A lysine on one helix of the target, a DUF1320 domain-containing protein from Pseudomonadaceae, stood among arginines and tyrosines at the site addressed by this nanobody. All structures and binding outcomes described here were computed, and none has been checked by experiment.

Target sequence: MSYATYQNYLDEFGTDDVPEDGESRIPRAIEKSSRLADSYIRAGGLATPLVDELAIGDIRGHVLDIARYYAWSDNPGDELRKRYEDATRWFEGLASGRNRLQTSEQSSVKTGFHNVRIIRS

Starting nanobody: EVQLVESGGGLVQPGGSLTLSCAASGFSISNYIMAWYRQAPGKKRELVAGILPFDIKDYMDSVKGRFTISRDNAKNSVYLQMNSLRAEDTAVYYCAADSFKSLSDYDYWGQGTLVTVSS

Structure prediction before any mutation:
Amino acid sequence: MSYATYQNYLDEFGTDDVPEDGESRIPRAIEKSSRLADSYIRAGGLATPLVDELAIGDIRGHVLDIARYYAWSDNPGDELRKRYEDATRWFEGLASGRNRLQTSEQSSVKTGFHNVRIIRS
Amino acid sequence: EVQLVESGGGLVQPGGSLTLSCAASGFSISNYIMAWYRQAPGKKRELVAGILPFDIKDYMDSVKGRFTISRDNAKNSVYLQMNSLRAEDTAVYYCAADSFKSLSDYDYWGQGTLVTVSS
């Protein structure tokens, strides 16, 4: 399962950030990046694949950053390497508990700012 | 020459234990994702366990709590301790290495070692 689409890549980086053979390379890169994300998600004690759209939203940018690095892996340059490293560090944070995924449940709790069911009685 | 050589497979009764070993040569495992995959007859090859940088460990749900992956960088080797074995664990087990730094299709794979869990 992939957490992003080829169109997501184009929307994020632009149609000119496409390497030679990009129509083949980018989908493969997104697949590989999504499998790496799943490894870190499972290491953090979470089920894979993710199905919560807020949780997927938290990781899509990181998956795309890693995928772009893979797509340009022959000569990625300093910016792509830095973003790859930042995304990987973020996923390491899921495994360690330093980072957490948003969920629809957490969003519901945020909107219930009246913390008290005490009032309900 | 790059090689991954698995060993330690065999026939074992349900509830038993085995330790698989994977010796790597031609490269250093310290900067790779090392993983164990398995393939049962008629099924797709599937991930069993992986060990990522900083010894972050990833387990398939069906083996979590029963299997332990580890590595010894000084011996350039990876291990899979399998406890509480079940018939469904019967498969050829493969060691794999992925640099995780490129899109390369050059994942390194071993030849496989057969694990049979049978009464």
């Amino acid at each position: 399962m992939s957490y992003a689409t080829y169109q997501n890549y184009l929307d994020e980086f632009g149609t000119d950030d496409v390497p030679e053979d990009g129509e083949s390379r980018i989908p493969r890169a997104i697949e590989k990046s999504s499998r790496l994300a799943d490894s870190y998600i499972r290491a953090g004690g979470l089920a894979t694949p993710l199905v919560d759209e807020l949780a997927i939203g938290d990781i899509r940018g990181h998956v795309l950053d890693i995928a772009r690095y893979y797509a340009w892996s022959d000569n990625p340059g300093d910016e792509l390497r830095k973003r790859y490293e930042d995304a990987t560090r973020w996923f390491e944070g899921l495994a360690s508990g330093r980072n957490r995924l948003q969920t629809s449940e957490q969003s519901s709790v945020k909107t219930g700012f009246h913390n008290v069911r005490i009032i309900r009685s | 020459e790059v090689q991954l050589v698995e060993s330690g497979g065999g026939l074992v009764q349900p509830g038993g234990s085995l330790t698989l070993s994977c010796a790597a040569s031609g490269f250093s495992i310290s900067n790779y994702i090392m993983a164990w995959y398995r393939q049962a007859p008629g099924k797709k090859r599937e991930l069993v366990a992986g060990i990522l940088p900083f010894d972050i460990k990833d387990y398939m749900d069906s083996v979590k709590g029963r299997f332990t992956i580890s590595r010894d960088n000084a011996k350039n080797s990876v291990y899979l301790q399998m406890n509480s074995l079940r018939a469904e664990d019967t498969a050829v087990y493969y060691c794999a290495a992925d640099s995780f730094k490129s899109l390369s299709d050059y994942d390194y794979w071993g030849q496989g070692t057969l694990v049979t869990v049978s009464s």

Residues are numbered sequentially along each chain, without an antibody scheme. The lysine, Lys32, faced the binder's CDR3 loop, as did the target's Arg25, Arg28 and Tyr70. The binder's CDR2 loop lay against target Ser39, Tyr40, Arg42, Glu92 and Ala95.

## Variant 1: D58E

Asp58, in the binder's CDR2, rested against target Ser39 and Arg42, hydrogen bonding to the serine and forming a salt bridge with the arginine. With D58E, predicted binding weakened. Glutamate kept both polar interactions but lost the packing, which suggested that its extra methylene spoiled a close fit.

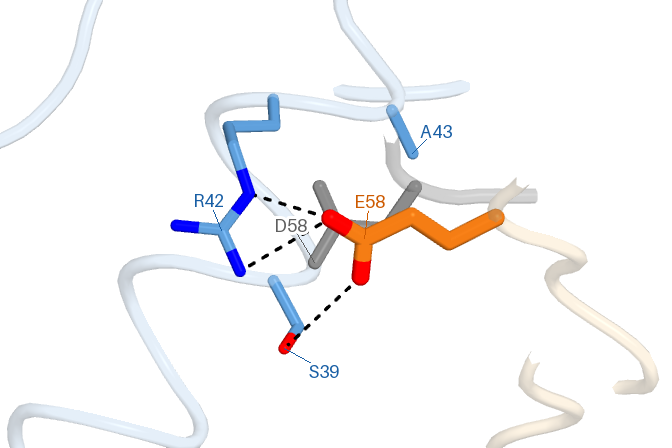
D58E beside target Ser39, Arg42 and Ala43, with the old side chain gray, the new one orange and target residues blue. Throughout, dashed lines are the polar contacts of just the one model drawn; the text follows the consensus of the predictions, so the two can differ.

## Variant 2: K101W

Lys101 of CDR3 only grazed target Tyr69, Tyr70, Ser73 and Tyr84. For K101W, the computed verdict on binding was unfavorable. Tryptophan found no lasting contact despite the nearby aromatic rings, so it probably added bulk that the site could not use.

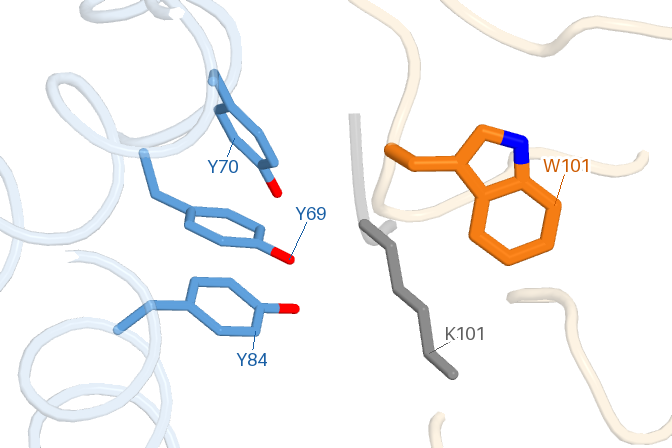
K101W near target Tyr69, Tyr70 and Tyr84.

## Variant 3: D58S + L103H

Binder Asp58 engaged target Ser39 and Arg42, while Leu103 of CDR3 lay against target Arg25, Arg28, Ala29 and Tyr70. After D58S + L103H, the expected affinity was far lower. The binder could not be placed reliably, leaving no new contacts to read. Removing a charge and making a hydrophobic position polar could each have contributed.

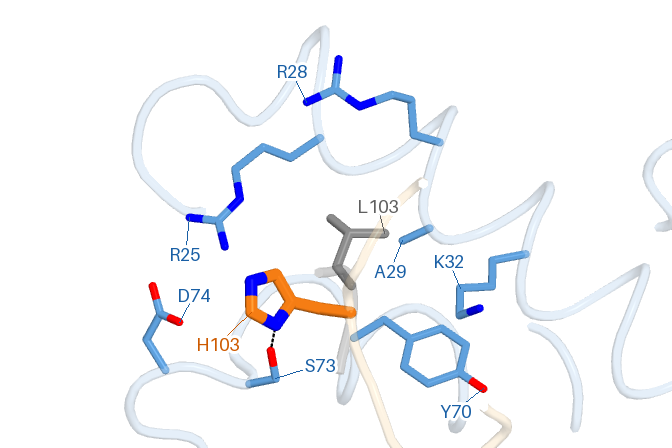
L103H among target Arg25, Arg28, Ala29 and Tyr70.

## Variant 4: S99R + K101P

In CDR3, Ser99 had no consistent partner and Lys101 brushed the target's tyrosines. With S99R + K101P, modeled binding held about steady, and the starting design was retained. Binder Arg99 just reached target Lys32, and binder Pro101 settled against target Tyr69. In CDR2, Pro53 gained a backbone hydrogen bond to target Tyr40 and joined Phe54 in touching target Thr88. Why these additions brought no clear benefit was not evident.

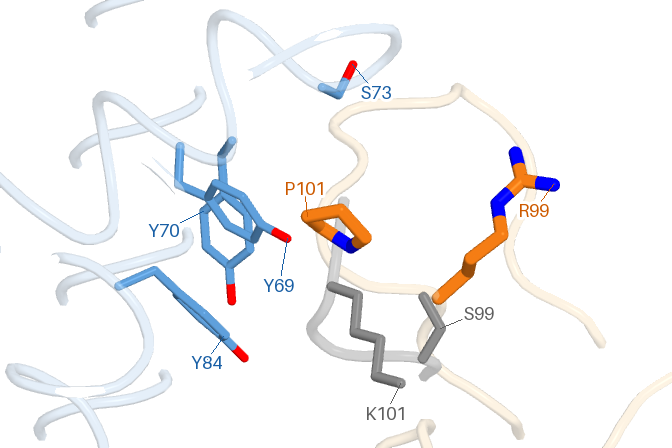
S99R + K101P with target Tyr69, Tyr70, Ser73 and Tyr84.

## Variant 5: I56M + S102Y

Ile56 of CDR2 nestled against target Tyr40, Glu92 and Ala95, and Ser102 of CDR3 made a backbone hydrogen bond with target Lys32. The binding prediction for I56M + S102Y was strongly unfavorable. No dependable arrangement of the complex emerged. Flexible methionine may have fitted less well than branched isoleucine, or tyrosine may have crowded CDR3.

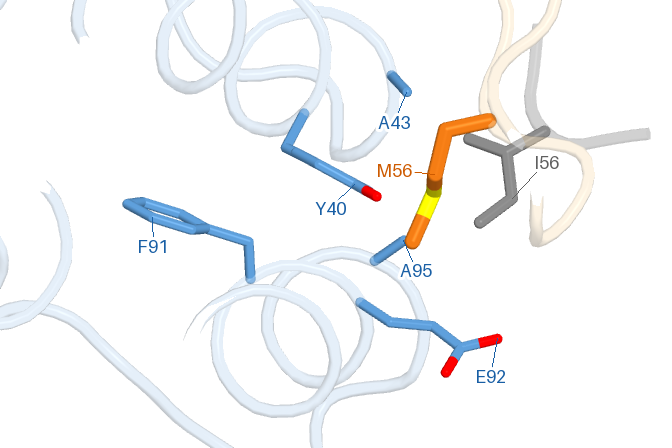
I56M beside target Tyr40, Glu92 and Ala95.

## Variant 6: I56Y + D105Q

These changes replaced binder Ile56, beside target Tyr40, and Asp105 of CDR3, which formed a salt bridge with target Arg28. After I56Y + D105Q, computed affinity fell sharply. The binder's position was again uncertain, so an oversized ring and a missing charge both remained possible causes.

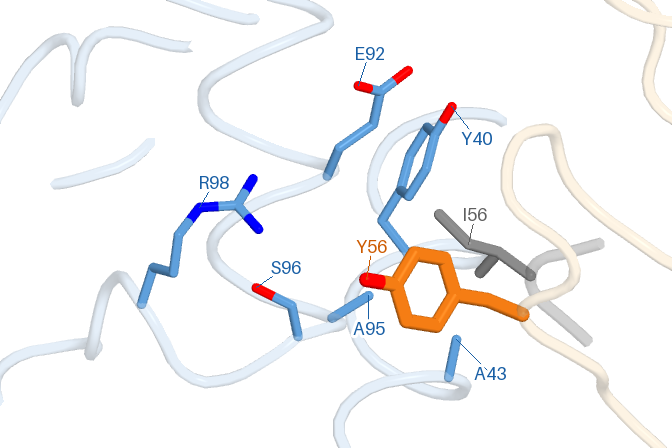
I56Y near target Tyr40, Ala43, Glu92 and Ala95.

## Variant 7: L103I

Binder Leu103 sat among target Arg25, Arg28, Ala29 and Tyr70, where arginine stems can offer a nonpolar surface. With L103I, predicted binding improved, and this became the best design so far. Isoleucine touched the same arginines and tyrosine and gained no new partner, so the contacts did not explain the advantage. Branching nearer the backbone may have suited the surface or steadied the loop.

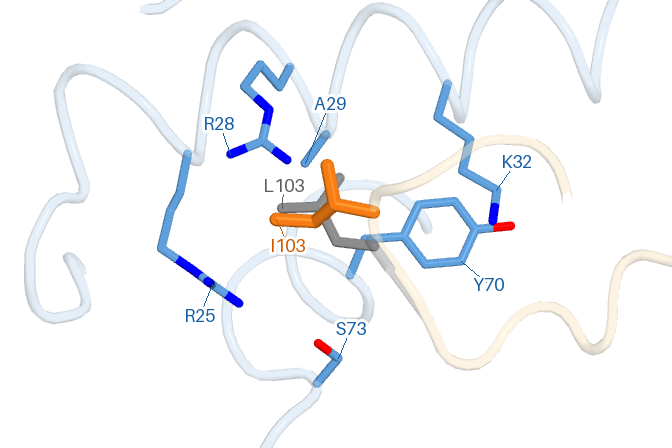
L103I among target Arg25, Arg28, Ala29 and Tyr70.

## Variant 8: F100L + S104D

In the best design so far, Phe100 of CDR3 leaned on target Leu36, and binder Ser104 made a backbone hydrogen bond with target Lys32. For F100L + S104D, the modeled verdict was favorable, and both changes were carried forward.

Binder Leu100 still met target Leu36 and made a backbone hydrogen bond with target Tyr84. Binder Asp104 kept the bond to Lys32 and added a salt bridge with target Arg28, while framework Met60 came against target Arg42. Another acid plausibly suited this basic patch, although neither change was tested alone.

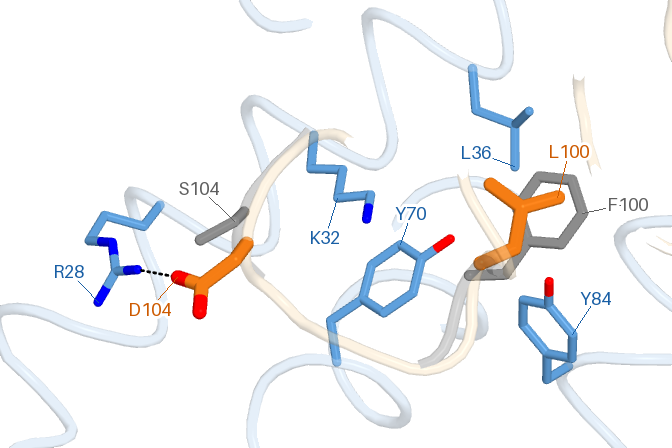
F100L + S104D with target Arg28, Lys32, Leu36 and Tyr84.

## Variant 9: D98W + L100F

Asp98 of CDR3 formed a salt bridge with target Lys32, and binder Leu100 touched target Leu36 and Tyr84. After D98W + L100F, predicted affinity was much lower.

Tryptophan lay across target Lys32 and Leu36, while phenylalanine made backbone hydrogen bonds with target Tyr70 and Tyr84. Binder Ser99 gained a backbone bond to the lysine, but binder Asp58 lost its hydrogen bond to target Ser39, and framework Met60 left target Arg42. Covering the lysine without balancing its charge was a likely cost, though the restored phenylalanine may have contributed.

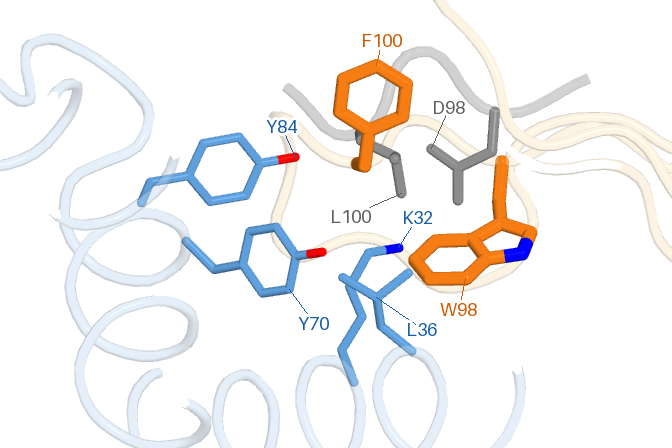
D98W + L100F with target Lys32, Leu36, Tyr70 and Tyr84.

## Variant 10: K101G + I103L

Binder Lys101 skimmed target Tyr69 and Ser73, and binder Ile103 now rested on target Arg25, Arg28, Ala29 and Tyr70. With K101G + I103L, computed binding weakened. Glycine made only glancing contacts, and leucine no longer pressed against Tyr70. Reversing the earlier isoleucine change could have accounted for the decline, and glycine may also have loosened the loop.

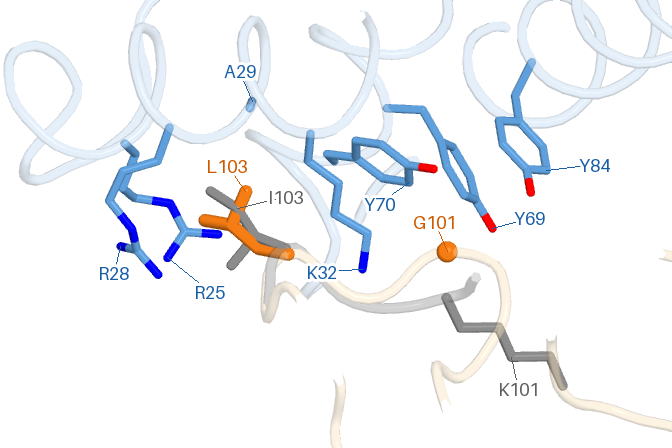
K101G + I103L with target Arg25, Arg28, Tyr69 and Tyr70.

## Variant 11: P53L + I103L

Pro53 of CDR2 lightly touched target Tyr40, while binder Ile103 occupied the patch around target Ala29. For P53L + I103L, the binding prediction was unfavorable. Binder Leu53 made a backbone hydrogen bond with Tyr40, binder Phe54 reached target Arg89, and binder Leu103 kept the partners of isoleucine. These contacts did not explain the loss, although it agreed with the earlier preference for isoleucine.

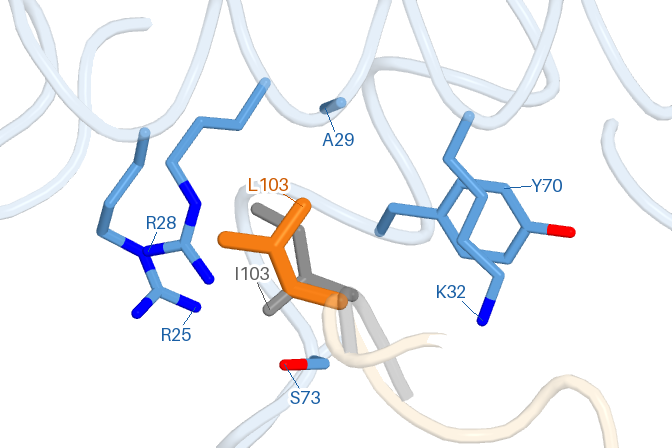
I103L among target Arg25, Arg28, Ala29 and Tyr70.

## Variant 12: F54K + D105P

Phe54 of CDR2 lay against target Glu92, and binder Asp105 by now formed its salt bridge with target Arg35. After F54K + D105P, the expected affinity was higher, and both changes entered the best design so far.

Lysine preserved the packing against Glu92 and added a salt bridge to it, whereas proline only brushed target Lys32 and Arg35. A positive side chain probably suited the glutamate better than a phenyl ring, and proline may have stiffened CDR3 enough to offset the lost ion pair. Their contributions could not be separated.

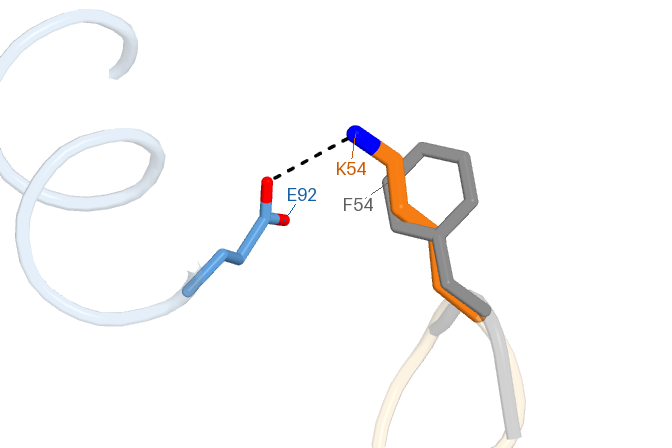
F54K beside target Glu92.

## Variant 13: L100W + S102N

Binder Leu100 touched target Leu36 and made a backbone hydrogen bond with target Tyr70, as binder Ser102 did with target Lys32. With L100W + S102N, modeled binding weakened. Both backbone bonds survived, but tryptophan rested on target Tyr84 instead of Leu36. Losing that aliphatic contact may have mattered, as may the larger size of asparagine.

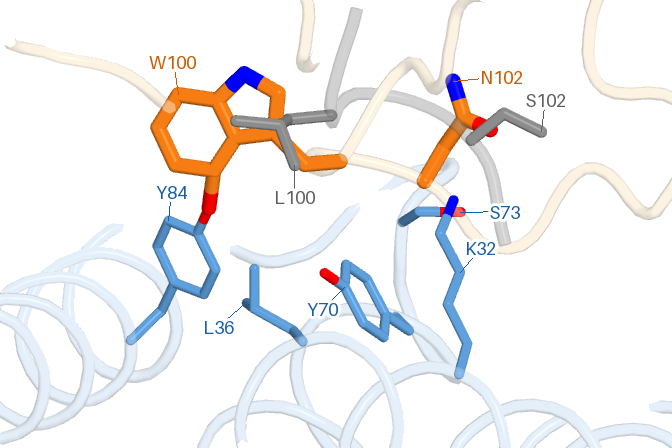
L100W + S102N with target Lys32, Leu36, Tyr70 and Tyr84.

## Variant 14: L100V + I103Y

Binder Leu100 engaged target Leu36 and Tyr70, and binder Ile103 lay between that tyrosine and target Arg25, Arg28 and Ala29. For L100V + I103Y, the computed verdict was strongly unfavorable. Valine lost the Leu36 contact and the backbone bond, scarcely reaching target Tyr70 and Tyr84, while binder Tyr103 kept the neighbors of isoleucine. Valine may have been too short, or the larger ring may have displaced the loop.

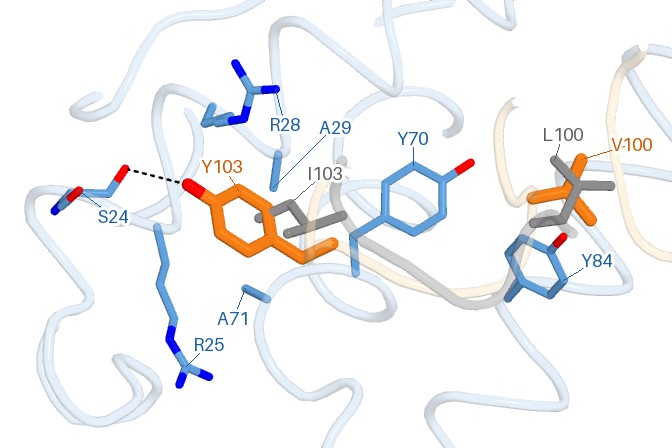
L100V + I103Y with target Arg25, Arg28, Tyr70 and Tyr84.

## Variant 15: D58H + I103L

Binder Asp58 paired with target Ser39 and Arg42, and binder Ile103 covered the patch around target Ala29. After D58H + I103L, predicted affinity was far lower. Histidine hydrogen bonded to Ser39 and Arg42 and also touched target Ala43, but made no salt bridge. Binder Leu103 retained the same partners, yet binder Leu100 lost its hold on target Leu36 and Tyr70. The missing charge probably compounded the cost of returning to leucine.

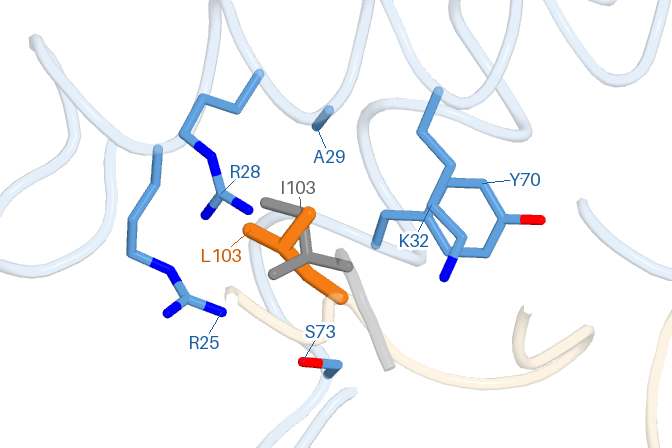
I103L beside target Arg25, Arg28, Ala29 and Tyr70.

## Variant 16: D58P

Here binder Asp58, with its hydrogen bond to target Ser39 and salt bridge to target Arg42, was changed alone. With D58P, binding was predicted to weaken. Proline sat against target Ser39 and Ala43 without either polar interaction, and framework Met60 withdrew from Arg42. Nonpolar contact apparently could not replace a well-placed carboxylate.

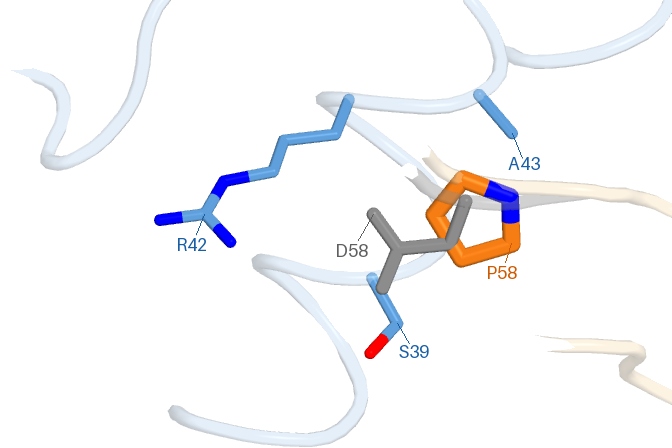
D58P beside target Ser39, Arg42 and Ala43.

## Variant 17: D98Q

Binder Asp98 balanced the charge of target Lys32 through a salt bridge. For D98Q, the modeled verdict on binding was strongly unfavorable. Glutamine still touched the lysine, and binder Ser99 gained a backbone hydrogen bond to it, but the ion pair was gone. Binder Leu100 also lost its contacts with target Leu36 and Tyr70. This isolated change suggested that aspartate both matched the lysine and helped seat CDR3, consistent with the variant containing D98W.

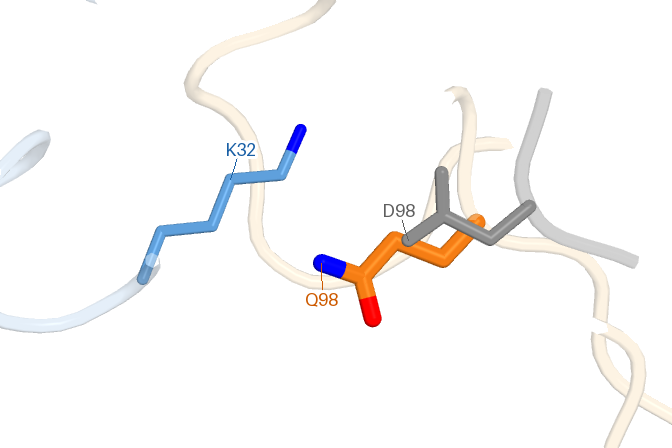
D98Q beside target Lys32.

## The best design and what the target favored

Variant 12 was the best overall. It carried F54K + F100L + L103I + S104D + D105P, had a confidently modeled interface, and was predicted to bind far better than the starting design.

Final nanobody: EVQLVESGGGLVQPGGSLTLSCAASGFSISNYIMAWYRQAPGKKRELVAGILPKDIKDYMDSVKGRFTISRDNAKNSVYLQMNSLRAEDTAVYYCAADSLKSIDPYDYWGQGTLVTVSS

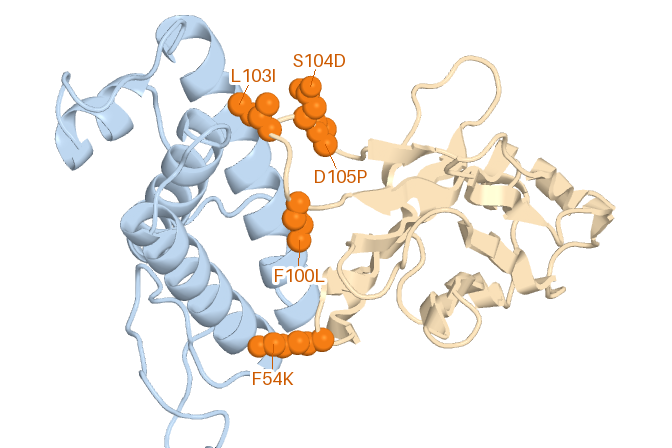
The whole final complex, with the target pale blue, the binder pale orange and side chains that differ from the start as orange spheres.

The predictions favored short acidic side chains facing the target's basic residues. The clearest cases were binder Asp98 opposite target Lys32 and binder Asp58 opposite target Ser39 and Arg42, where even glutamate did worse. Binder Asp104 near target Arg28 and binder Lys54 near target Glu92 extended this charge matching, although each arrived with another change.

Alongside these charges, the models favored medium-sized aliphatic residues: isoleucine at binder position 103 and, on evidence from paired changes, leucine at position 100 against target Leu36. Binder Leu52, which was never varied, and Ile56 covered target Tyr40, while the small binder Ser102 made a backbone hydrogen bond with target Lys32.

The predictions argued against replacing the aspartates at binder positions 58 and 98, and against adding large rings, since every variant that introduced tryptophan or tyrosine fared worse, though most held a second change. Extra contacts alone were a poor guide, and the preferred binder combined complementary charges with compact side chains that fitted the helical surface.